# Fitting an antibody to a Vibrio quinol monooxygenase

The surface this binder covers is mostly helical, with loops and a little strand at its edges, and it mixes hydrophobic side chains with charged ones. It belongs to a putative quinol monooxygenase from Vibrio. The binder is an antibody Fv, made of heavy and light variable domains.

Target sequence: MYAVIVNFDIVPDEFDAFLPQMKANANASLQEPQCEQFDVCWNEGENTVFLYELYHSEEAFQFHLETAHFKHFNETTHHMISGKRITCFSQVHQNTRSDNS

Starting design: VH: QVQLVQSGGEVKKPGASVKVSCKASGYSITDMRLSWVRQAPGQGLEWMGWISHYIDKEKYAQKVQGRVSMTIDTHTSTANMELRSLRSDDTAVYYCAKLLNYEDDPNDPYGKNVWGQGTTVTVSS VL: DVVMTQSPLSLPVTLGQPASISCRSSQSVQFAEDLYLLSWFQQRPGQSPRRLIYKASDRASGVPDRFSGSGSGTDFTLKISRVEAEDVGVYYCMQLLKTPYTFGGGTKVEIK

Modelled complex:
Amino acid sequence: MYAVIVNFDIVPDEFDAFLPQMKANANASLQEPQCEQFDVCWNEGENTVFLYELYHSEEAFQFHLETAHFKHFNETTHHMISGKRITCFSQVHQNTRSDNS
Amino acid sequence: QVQLVQSGGEVKKPGASVKVSCKASGYSITDMRLSWVRQAPGQGLEWMGWISHYIDKEKYAQKVQGRVSMTIDTHTSTANMELRSLRSDDTAVYYCAKLLNYEDDPNDPYGKNVWGQGTTVTVSS
Amino acid sequence: DVVMTQSPLSLPVTLGQPASISCRSSQSVQFAEDLYLLSWFQQRPGQSPRRLIYKASDRASGVPDRFSGSGSGTDFTLKISRVEAEDVGVYYCMQLLKTPYTFGGGTKVEIK
């Protein structure tokens, strides 16, 4: 497993436009064969967005960066972002609650 | 159209350094990782590493680790590969290339697999 | 490192006849179910390589349909259904699953 943590600082006037774009990218990313999890987190009244992304490998993350939906997201939101920090982890102790359906 | 245009050939002595440049056009060099590949005379292809401006990361092949540096100049859309402490077995044609696993889409400049024309580096005493 | 082994190293062919090139990896290059990060490149004499096949079986844009890729696991094949004079050159397989990315040793295709 390969974890990617992203913190965005969003231009205040752009936040309402950014969030739907980020959610659309997150939804499309879960259709990637090797993307396990893609969570979008924020607090109301703050201009920050936190991502937790989980891939099966580092190469799965590189594959994600090459997808059409990621490239579209990047092109359309580039101007809305005032800060971005990316941290990657190559070791993950994953705990997932099992579905009892 | 997407193109990678490399600097001209060079002749160097052992122990010197060489810097090969690769200018991208038709796409943003900051958005996709770029690989460097070399080919010694009469030999096969050898991957040297990649650089990604987007995630601020480089990865080098172990054989050249410690002697190679890769950088991107966003103002000139130019990637540079510097190989230090040259040896005679570094004599090769050096290529920059967009090596992608993603679909080849001629309508998407970021999805196109492209190689530079190659730069001959000769290391001789 | 993932070692890529090609055979044959030299392949003399008659114009209009089929050609087949084998590539074997020392480890699986499987990215997902039915998805292998294995590419084939053609290098004509004096030219830069160009991509023919990616994901083991998908033809790159502008590549003639006489080229096809197949295989799974660790065993992959490039086929040319009818060799033409312009197909002379060296063919390389390459895995892009694990760094360092690695090429096969090459297969030289010649018209006999």
């Amino acid at each position: 497993m390969y974890a990617v943590i992203v913190n965005f600082d969003i231009v205040p006037d752009e936040f309402d436009a950014f969030l739907p774009q980020m959610k659309a990218n997150a939804n499309a990313s879960l259709q990637e064969p090797q993307c396990e999890q893609f969570d979008v987190c924020w607090n109301e009244g703050e201009n920050t967005v936190f991502l937790y992304e989980l891939y099966h490998s580092e190469e799965a993350f590189q594959f994600h960066l090459e997808t059409a939906h990621f490239k579209h997201f990047n092109e359309t939101t580039h101007h809305m972002i005032s800060g971005k920090r990316i941290t990657c982890f190559s070791q993950v102790h994953q705990n997932t609650r099992s579905d009892n359906s | 159209q997407v193109q990678l245009v490399q600097s001209g050939g060079e002749v160097k002595k052992p122990g010197a350094s060489v810097k090969v440049s690769c200018k991208a056009s038709g796409y943003s060099i900051t958005d996709m990782r770029l690989s460097w590949v070399r080919q010694a005379p009469g030999q096969g292809l050898e991957w040297m590493g990649w650089i990604s401006h987007y995630i601020d990361k480089e990865k080098y092949a172990q054989k050249v680790q410690g002697r190679v540096s890769m950088t991107i100049d966003t103002h000139t859309s130019t990637a540079n590969m510097e190989l230090r402490s040259l040896r005679s077995d570094d004599t090769a044609v050096y290529y920059c290339a967009k090596l992608l696993n993603y679909e080849d889409d001629p309508n998407d400049p970021y999805g196109k697999n492209v190689w530079g024309q190659g730069t001959t580096v000769t290391v001789s005493s | 490192d993932v070692v890529m082994t090609q055979s044959p190293l030299s392949l003399p062919v008659t114009l209009g006849q089929p050609a087949s090139i084998s590539c074997r990896s020392s480890q699986s290059v499987q990215f997902a179910e039915d998805l292998y990060l294995l590419s084939w490149f053609q290098q004509r004499p004096g030219q830069s390589p160009r991509r023919l096949i990616y994901k083991a079986s998908d033809r790159a844009s502008g590549v003639p349909d006489r080229f096809s890729g197949s295989g799974s696991g660790t065993d992959f094949t490039l086929k040319i259904s009818r060799v033409e004079a312009e197909d002379v050159g060296v063919y390389y397989c390459m895995q892009l699953l694990k760094t360092p990315y690695t090429f096969g040793g090459g297969t030289k295709v010649e018209i006999k």

All structures and binding effects here come from computation, and none has been measured. Numbering runs sequentially along each chain rather than following an antibody scheme. Binder residues are labelled heavy or light, and all others are the target's.

At the start, heavy R33 and heavy K59 form salt bridges with E66 and E58. CDR-H2 rests on F61, Q62, L65, F70 and I86, CDR-H3 follows E66 to K71, and CDR-L1 reaches P33, Q34, A60 and F63. Each trial modifies the baseline, meaning the best design so far.

## Trial 1: heavy D31N, Y54F and L100D

In the starting design, heavy D31 grazes N74, heavy Y54 lies against L65 and F70, and heavy L100 touches E66. What do heavy D31N, Y54F and L100D together do to predicted affinity?

They raise it, and all three enter the baseline. Heavy N31 hydrogen-bonds to N74 and E75, while heavy F54 extends its packing to N74, K84 and I86. Heavy D100 replaces heavy D108 as the salt-bridge partner of K71, though it sits near the like-charged E66. Better polar pairing and broader packing may both help, but this trial cannot divide the credit.

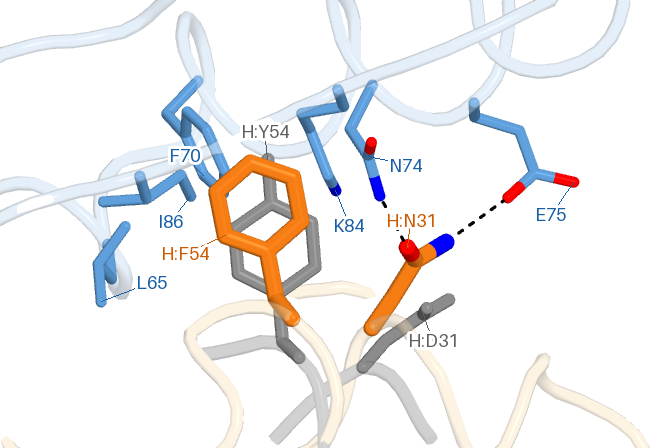
Heavy Y54F and D31N near L65, F70, N74, E75, K84 and I86, with old side chains gray, new ones orange and target residues blue. Here and below, any dashes link polar atoms that lie close in one sampled model; only those that persist from model to model count as bonds in the text.

## Trial 2: heavy Y102K and D104Y

In CDR-H3, heavy Y102 packs against F63 and T67, and heavy D104 brushes A68. True or false: the heavy Y102K, D104Y variant is predicted to bind less tightly than the baseline.

True, and the pair is dropped. Heavy K102 only skims E66, and heavy Y104 finds no lasting partner. Contacts are lost with little in return, and the loop becomes more positive near K71; either could contribute.

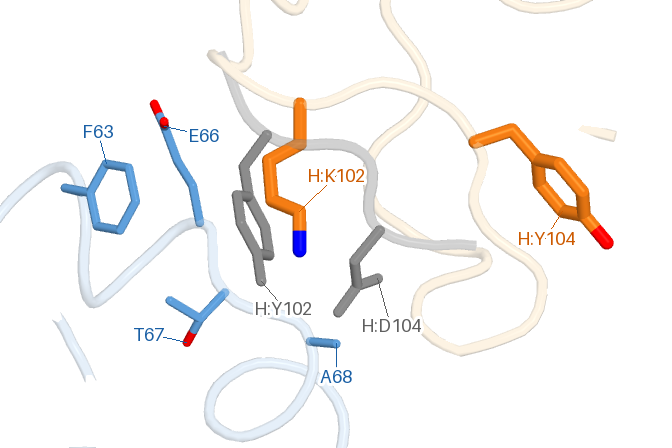
Heavy Y102K and D104Y with F63, E66, T67 and A68.

## Trial 3: heavy Y110W

Heavy Y110, also in CDR-H3, touches K71, H72 and E75 and hydrogen-bonds to K71 through its own backbone. How would binding shift with heavy Y110W?

It would probably not shift, so tyrosine stays. Tryptophan keeps the backbone bond and packs against A68, K71 and H72. The larger ring seems merely to exchange one contact for another.

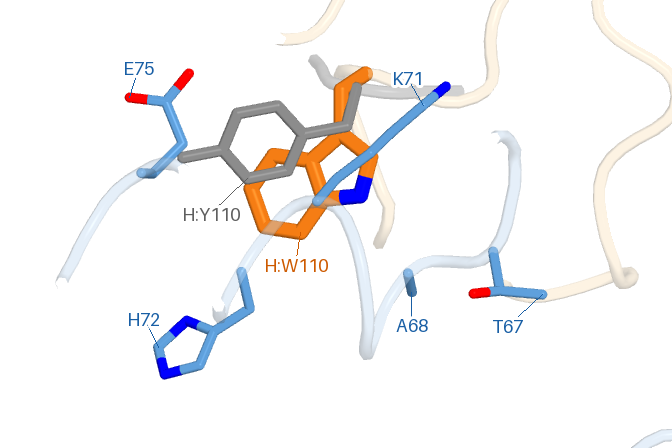
Heavy Y110W among T67, A68, K71, H72 and E75.

## Trial 4: heavy Y102D and E103D

Heavy Y102 rests on F63 and T67, while heavy E103 has no consistent target contact. Should you prioritize heavy Y102D with E103D when choosing binders to make?

Yes; predicted binding rises, and both are carried forward. Heavy D102 keeps T67 and hydrogen-bonds to the backbone of A68. Heavy D103 stays clear of the target, and light K98 gains a salt bridge with E59. A short carboxylate is well suited to accepting a backbone hydrogen bond, making heavy D102 the likelier contributor, although it is not tested alone.

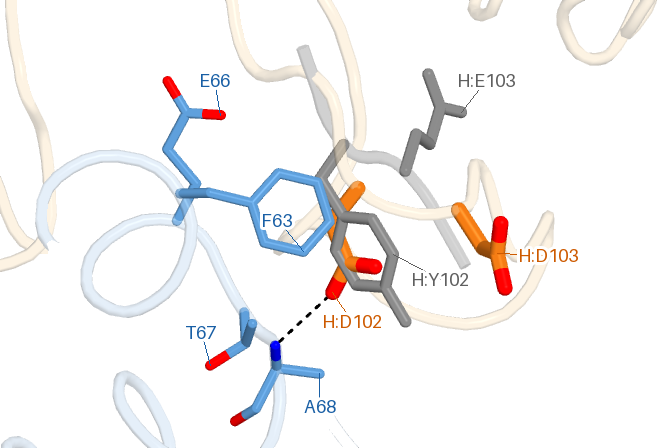
Heavy Y102D and E103D with F63, E66, T67 and A68.

## Trial 5: heavy T30I

Heavy T30, in CDR-H1, makes only glancing contact with N74. If the baseline acquires heavy T30I, which way does predicted binding move?

Upward, and the change is kept. Isoleucine packs against H78, its backbone hydrogen-bonds to N74, and heavy Y27 gains a hydrogen bond to K71. The larger hydrophobic side chain may settle the loop against this helix.

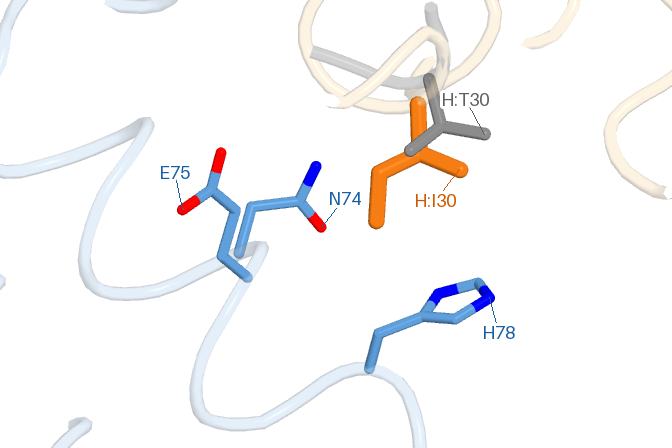
Heavy T30I beside N74, E75 and H78.

## Trial 6: heavy N101L

Heavy N101 touches F63 and hydrogen-bonds to E66 through both backbone and side chain. With heavy N101L, would you expect a stronger or weaker binder?

Weaker, so asparagine remains. Leucine packs against F63 and E66 but makes neither hydrogen bond. The bonds from heavy D102 to A68 and heavy Y27 to K71 also vanish, suggesting that the amide helps position its surroundings as well as pairing with E66.

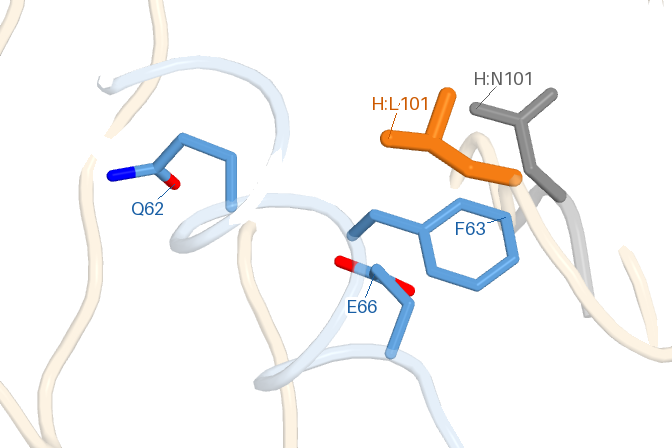
Heavy N101L near Q62, F63 and E66.

## Trial 7: heavy N31T and F54W

Heavy N31 hydrogen-bonds to N74, E75 and the backbone of K71. Heavy F54, in CDR-H2, covers L65, F70, N74, K84 and I86, with a backbone bond to K84. What do heavy N31T and F54W do to predicted affinity?

Nothing meaningful, and neither is adopted. Heavy T31 touches N74 and E75 without hydrogen bonds, while heavy W54 keeps the old contacts and adds F8. Extra packing might offset the lost bonds, or both changes might be neutral.

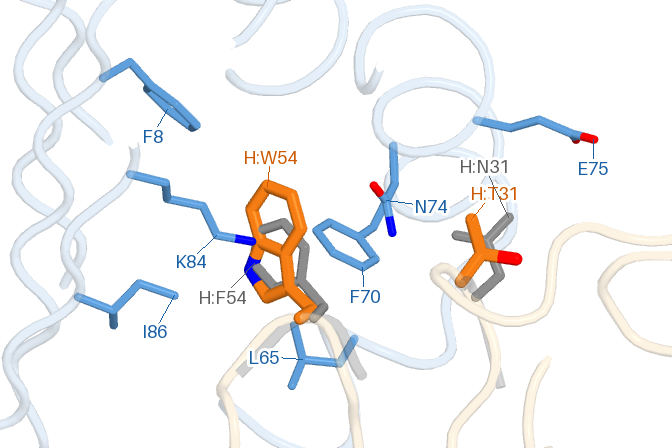
Heavy F54W and N31T with F8, L65, F70, N74, E75, K84 and I86.

## Trial 8: heavy S28G, heavy I55K and light F31Y

Heavy S28 touches E75, heavy I55 sits on F61, L65 and I86, and light F31 lies against P33, Q34, A60 and F63. True or false: combining heavy S28G, heavy I55K and light F31Y weakens predicted binding.

True, by a wide margin, and all three are discarded. The binder can no longer be placed reliably, so there are no new contacts to read. Putting a charged lysine on a hydrophobic patch is a plausible cause, but the other changes cannot be excluded.

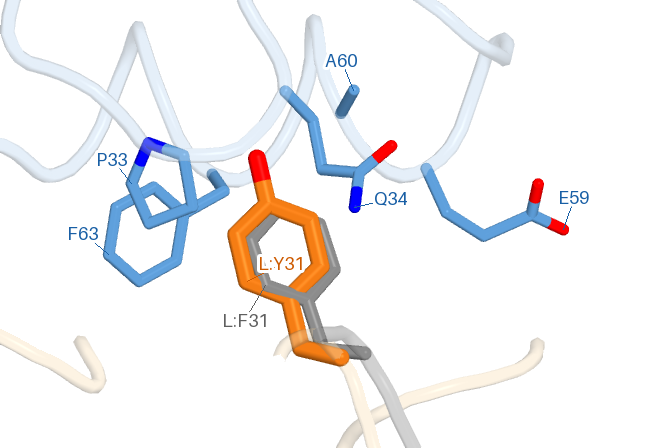
Light F31Y with P33, Q34, E59, A60 and F63.

## Trial 9: heavy S52E

Heavy S52, in CDR-H2, has no stable contact with the target. How would binding shift with heavy S52E?

It would probably strengthen, and glutamate joins the baseline. The longer side chain reaches L65, while heavy R33 gains packing against Q62 and a hydrogen bond to its backbone. Glutamate forms no salt bridge with the target, so the benefit may come from filling space and steadying the arginine.

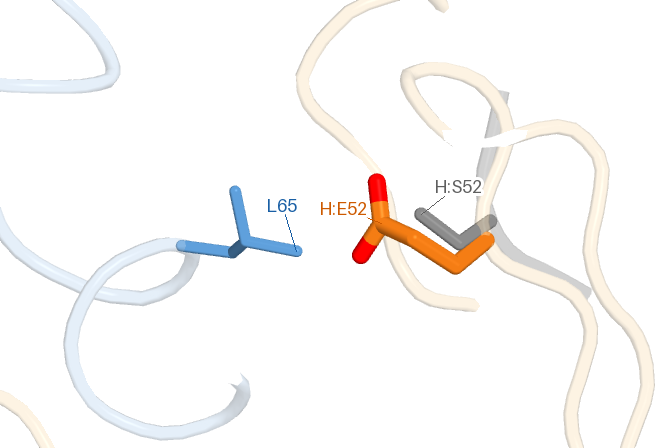
Heavy S52E beside L65.

## Trial 10: heavy I55L, heavy Y110Q and light A32H

Heavy I55 contacts F61 and L65, and light A32 contacts P33 and Q34. Heavy Y110 packs against A68, K71 and H72, with hydrogen bonds to K71 and E75. Should you prioritize heavy I55L, heavy Y110Q and light A32H together?

No; predicted binding falls, and the baseline stands. Heavy L55 keeps the same partners, and light H32 adds a hydrogen bond to Q34. Heavy Q110 retains both bonds but loses A68 and H72. The missing ring may be the cost, though no change is isolated.

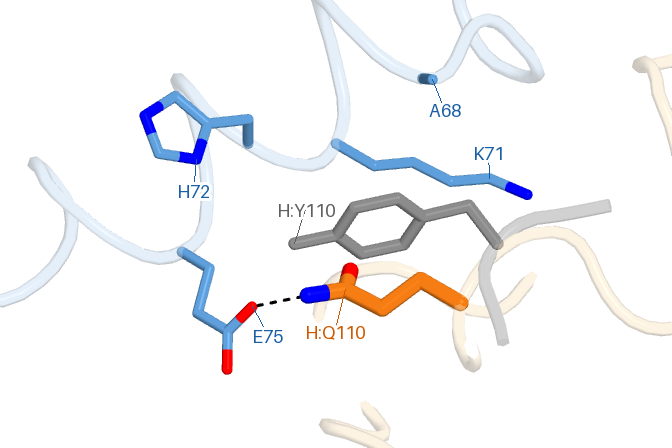
Heavy Y110Q with A68, K71, H72 and E75.

## Trial 11: heavy N31D

Heavy N31 now packs against K71 and hydrogen-bonds to its backbone and to N74. If heavy N31D restores the original aspartate, which way does predicted binding move?

Downward, so asparagine is retained. Aspartate keeps the N74 bond but loses K71 and lies close to E75. It cannot donate a hydrogen bond as the amide does, and its charge probably repels the glutamate.

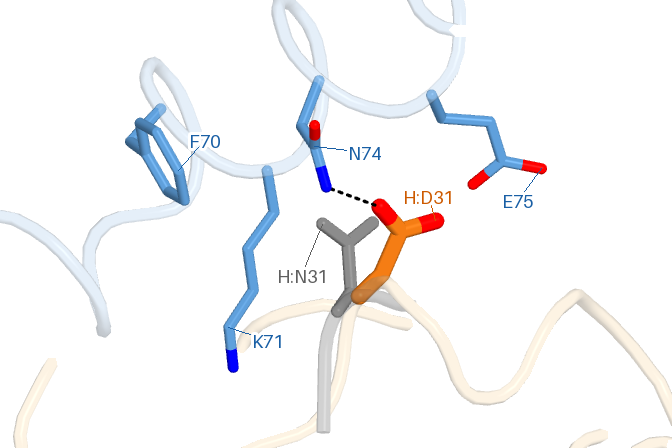
Heavy N31D near F70, K71, N74 and E75.

## Trial 12: heavy D102N and light F31W

Heavy D102 touches T67 and bonds to the A68 backbone, while light F31 covers P33, Q34, A60 and F63. With heavy D102N and light F31W, would you expect a stronger or weaker binder?

Much weaker, and both are set aside. Light W31 adds E59 and a backbone bond to Q34. Heavy N102, however, loses T67 and A68 and only grazes E66 and K71, while heavy N101 loses its packing. A loosened CDR-H3 could explain the drop, but the bulkier light-chain ring may share responsibility.

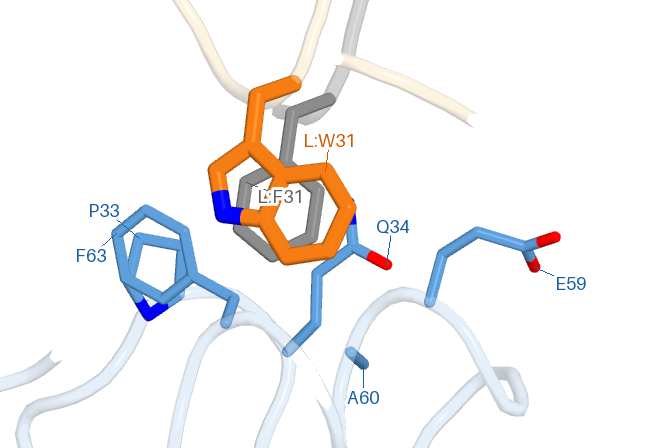
Light F31W with P33, Q34, E59, A60 and F63.

## Trial 13: heavy F54Y

Heavy F54 spans L65, F70, N74, K84 and I86. What does returning to tyrosine with heavy F54Y do to predicted affinity?

Affinity holds steady, and phenylalanine stays. Tyrosine makes the same contacts, including the backbone bond to K84. The hydroxyl appears unimportant, which suggests that the gain in trial 1 owes more to the other two changes.

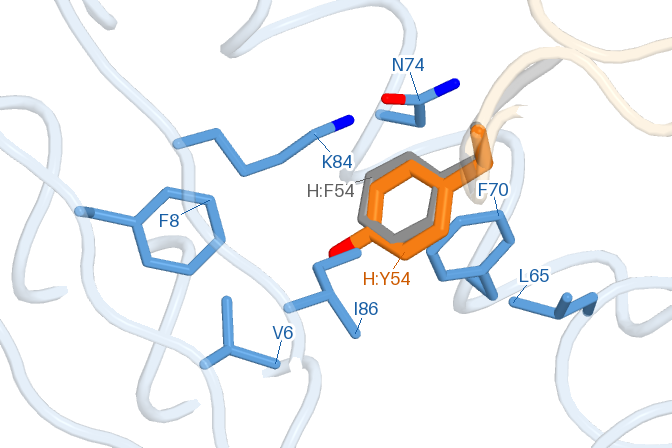
Heavy F54Y among V6, F8, L65, F70, N74, K84 and I86.

## Trial 14: heavy I55F

Next door, heavy I55 rests on F61 and L65. True or false: heavy I55F is predicted to bind less tightly than the baseline.

True, and the loss is large, so isoleucine remains. Phenylalanine adds I86, but heavy F54 trades L65 for F8, and heavy R33 loses its packing on Q62 and its bond to that residue's backbone. The ring seems too bulky to fit without displacing its neighbours.

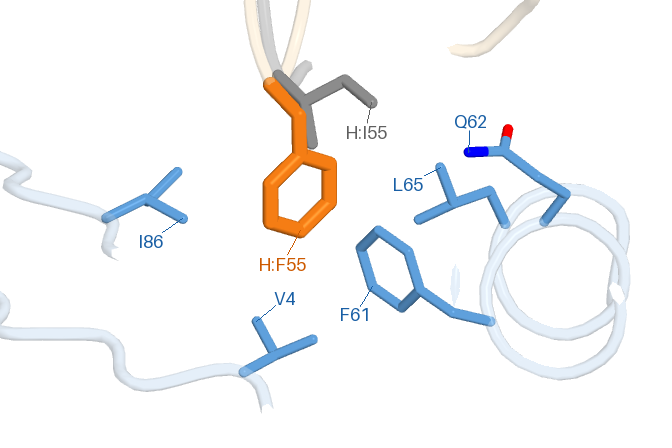
Heavy I55F near V4, F61, Q62, L65 and I86.

## Trial 15: heavy D102R

Heavy D102 lies against T67 and accepts a hydrogen bond from the A68 backbone. How would binding shift with heavy D102R?

It would likely weaken, and the change is not kept. Arginine touches T67 and A68 without that bond, and heavy D100 loses its salt bridge to K71. Together with the lysine in trial 2, this suggests that a long, positive side chain suits the site poorly.

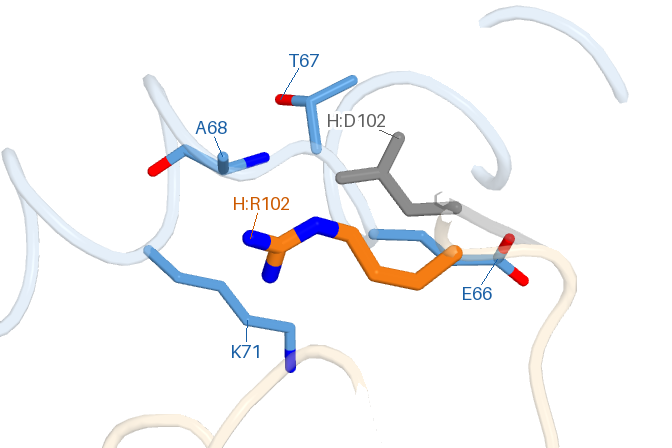
Heavy D102R with E66, T67, A68 and K71.

## Trial 16: light F31I

Light F31, in CDR-L1, spreads over P33, Q34, A60 and F63. Should you prioritize light F31I?

No; predicted binding falls, so phenylalanine stays. Isoleucine touches only F63. It is still hydrophobic but apparently lacks the reach to bridge the target's loop and helix.

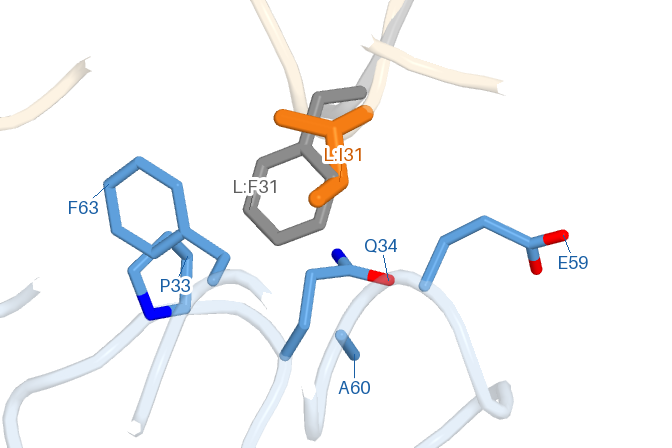
Light F31I with P33, Q34, E59, A60 and F63.

## Trial 17: heavy F54L

Heavy F54 packs against L65, F70, N74, K84 and I86, and its backbone bonds to K84. If the baseline acquires heavy F54L, which way does predicted binding move?

Sharply downward, and the baseline is unchanged. Leucine retains only F70, and heavy I30 loses its backbone bond to N74. Since tyrosine and tryptophan both preserve the contacts, this site probably needs a broad aromatic ring.

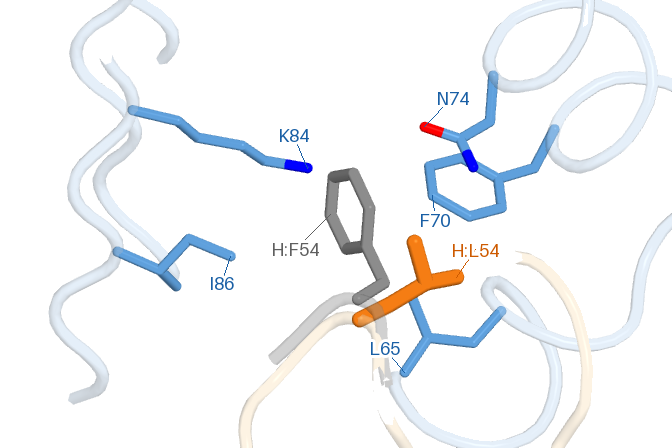
Heavy F54L with L65, F70, N74, K84 and I86.

## Trial 18: heavy N31Q

Heavy N31 hydrogen-bonds to N74 and the K71 backbone. With heavy N31Q, would you expect a stronger or weaker binder?

Weaker, so asparagine stays. Glutamine touches E75 but forms neither bond. Its extra methylene probably carries the amide out of position.

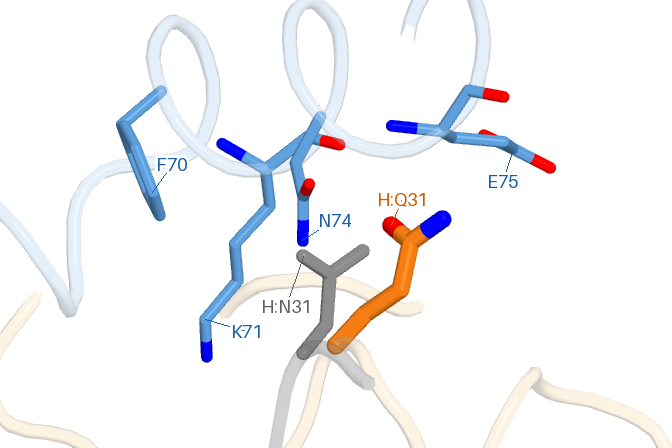
Heavy N31Q near F70, K71, N74 and E75.

## The best design

The best design is the baseline established in trial 9, carrying heavy T30I, D31N, S52E, Y54F, L100D, Y102D and E103D. It is predicted to bind far better than the start, and its interface is modelled with confidence.

Final design: VH: QVQLVQSGGEVKKPGASVKVSCKASGYSIINMRLSWVRQAPGQGLEWMGWIEHFIDKEKYAQKVQGRVSMTIDTHTSTANMELRSLRSDDTAVYYCAKLDNDDDDPNDPYGKNVWGQGTTVTVSS VL: DVVMTQSPLSLPVTLGQPASISCRSSQSVQFAEDLYLLSWFQQRPGQSPRRLIYKASDRASGVPDRFSGSGSGTDFTLKISRVEAEDVGVYYCMQLLKTPYTFGGGTKVEIK

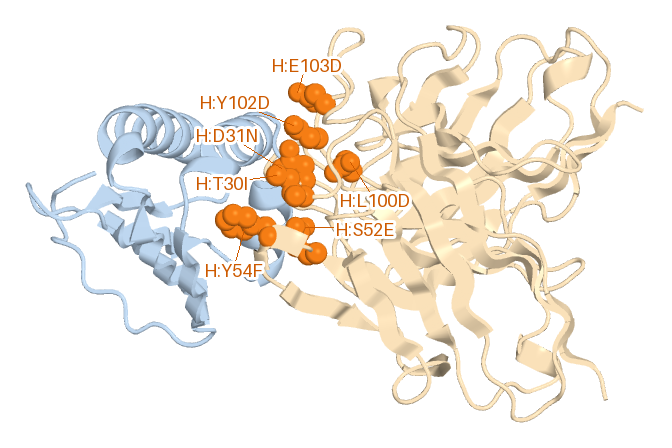
The whole final complex, with the target pale blue, the binder pale orange and side chains that differ from the start as orange spheres.

## What this target wants

The predictions favor hydrophobic side chains of the right shape. Heavy 54 needs an aromatic ring across L65, F70 and I86, with phenylalanine and tyrosine comparable. Isoleucine suits heavy 55 against F61 and L65, and heavy 30 against H78. Phenylalanine at light 31 bridges P33, Q34, A60 and F63, while tyrosine or tryptophan serves at heavy 110 beside K71 and H72.

They also favor short, well-placed polar groups: asparagine at heavy 31 for N74 and the K71 backbone, asparagine at heavy 101 for E66, and aspartate at heavy 102 for the A68 backbone. Glutamate at heavy 52 reaches L65. Salt bridges from heavy R33, K59 and D100 to E66, E58 and K71 complete the modelled interface, though none is tested alone.

The predictions argue against leucine at heavy 54 or 101, phenylalanine at heavy 55, isoleucine at light 31, aspartate or glutamine at heavy 31, and positive charge at heavy 102. An added contact appears worthwhile only when the neighbouring packing and hydrogen bonds survive it.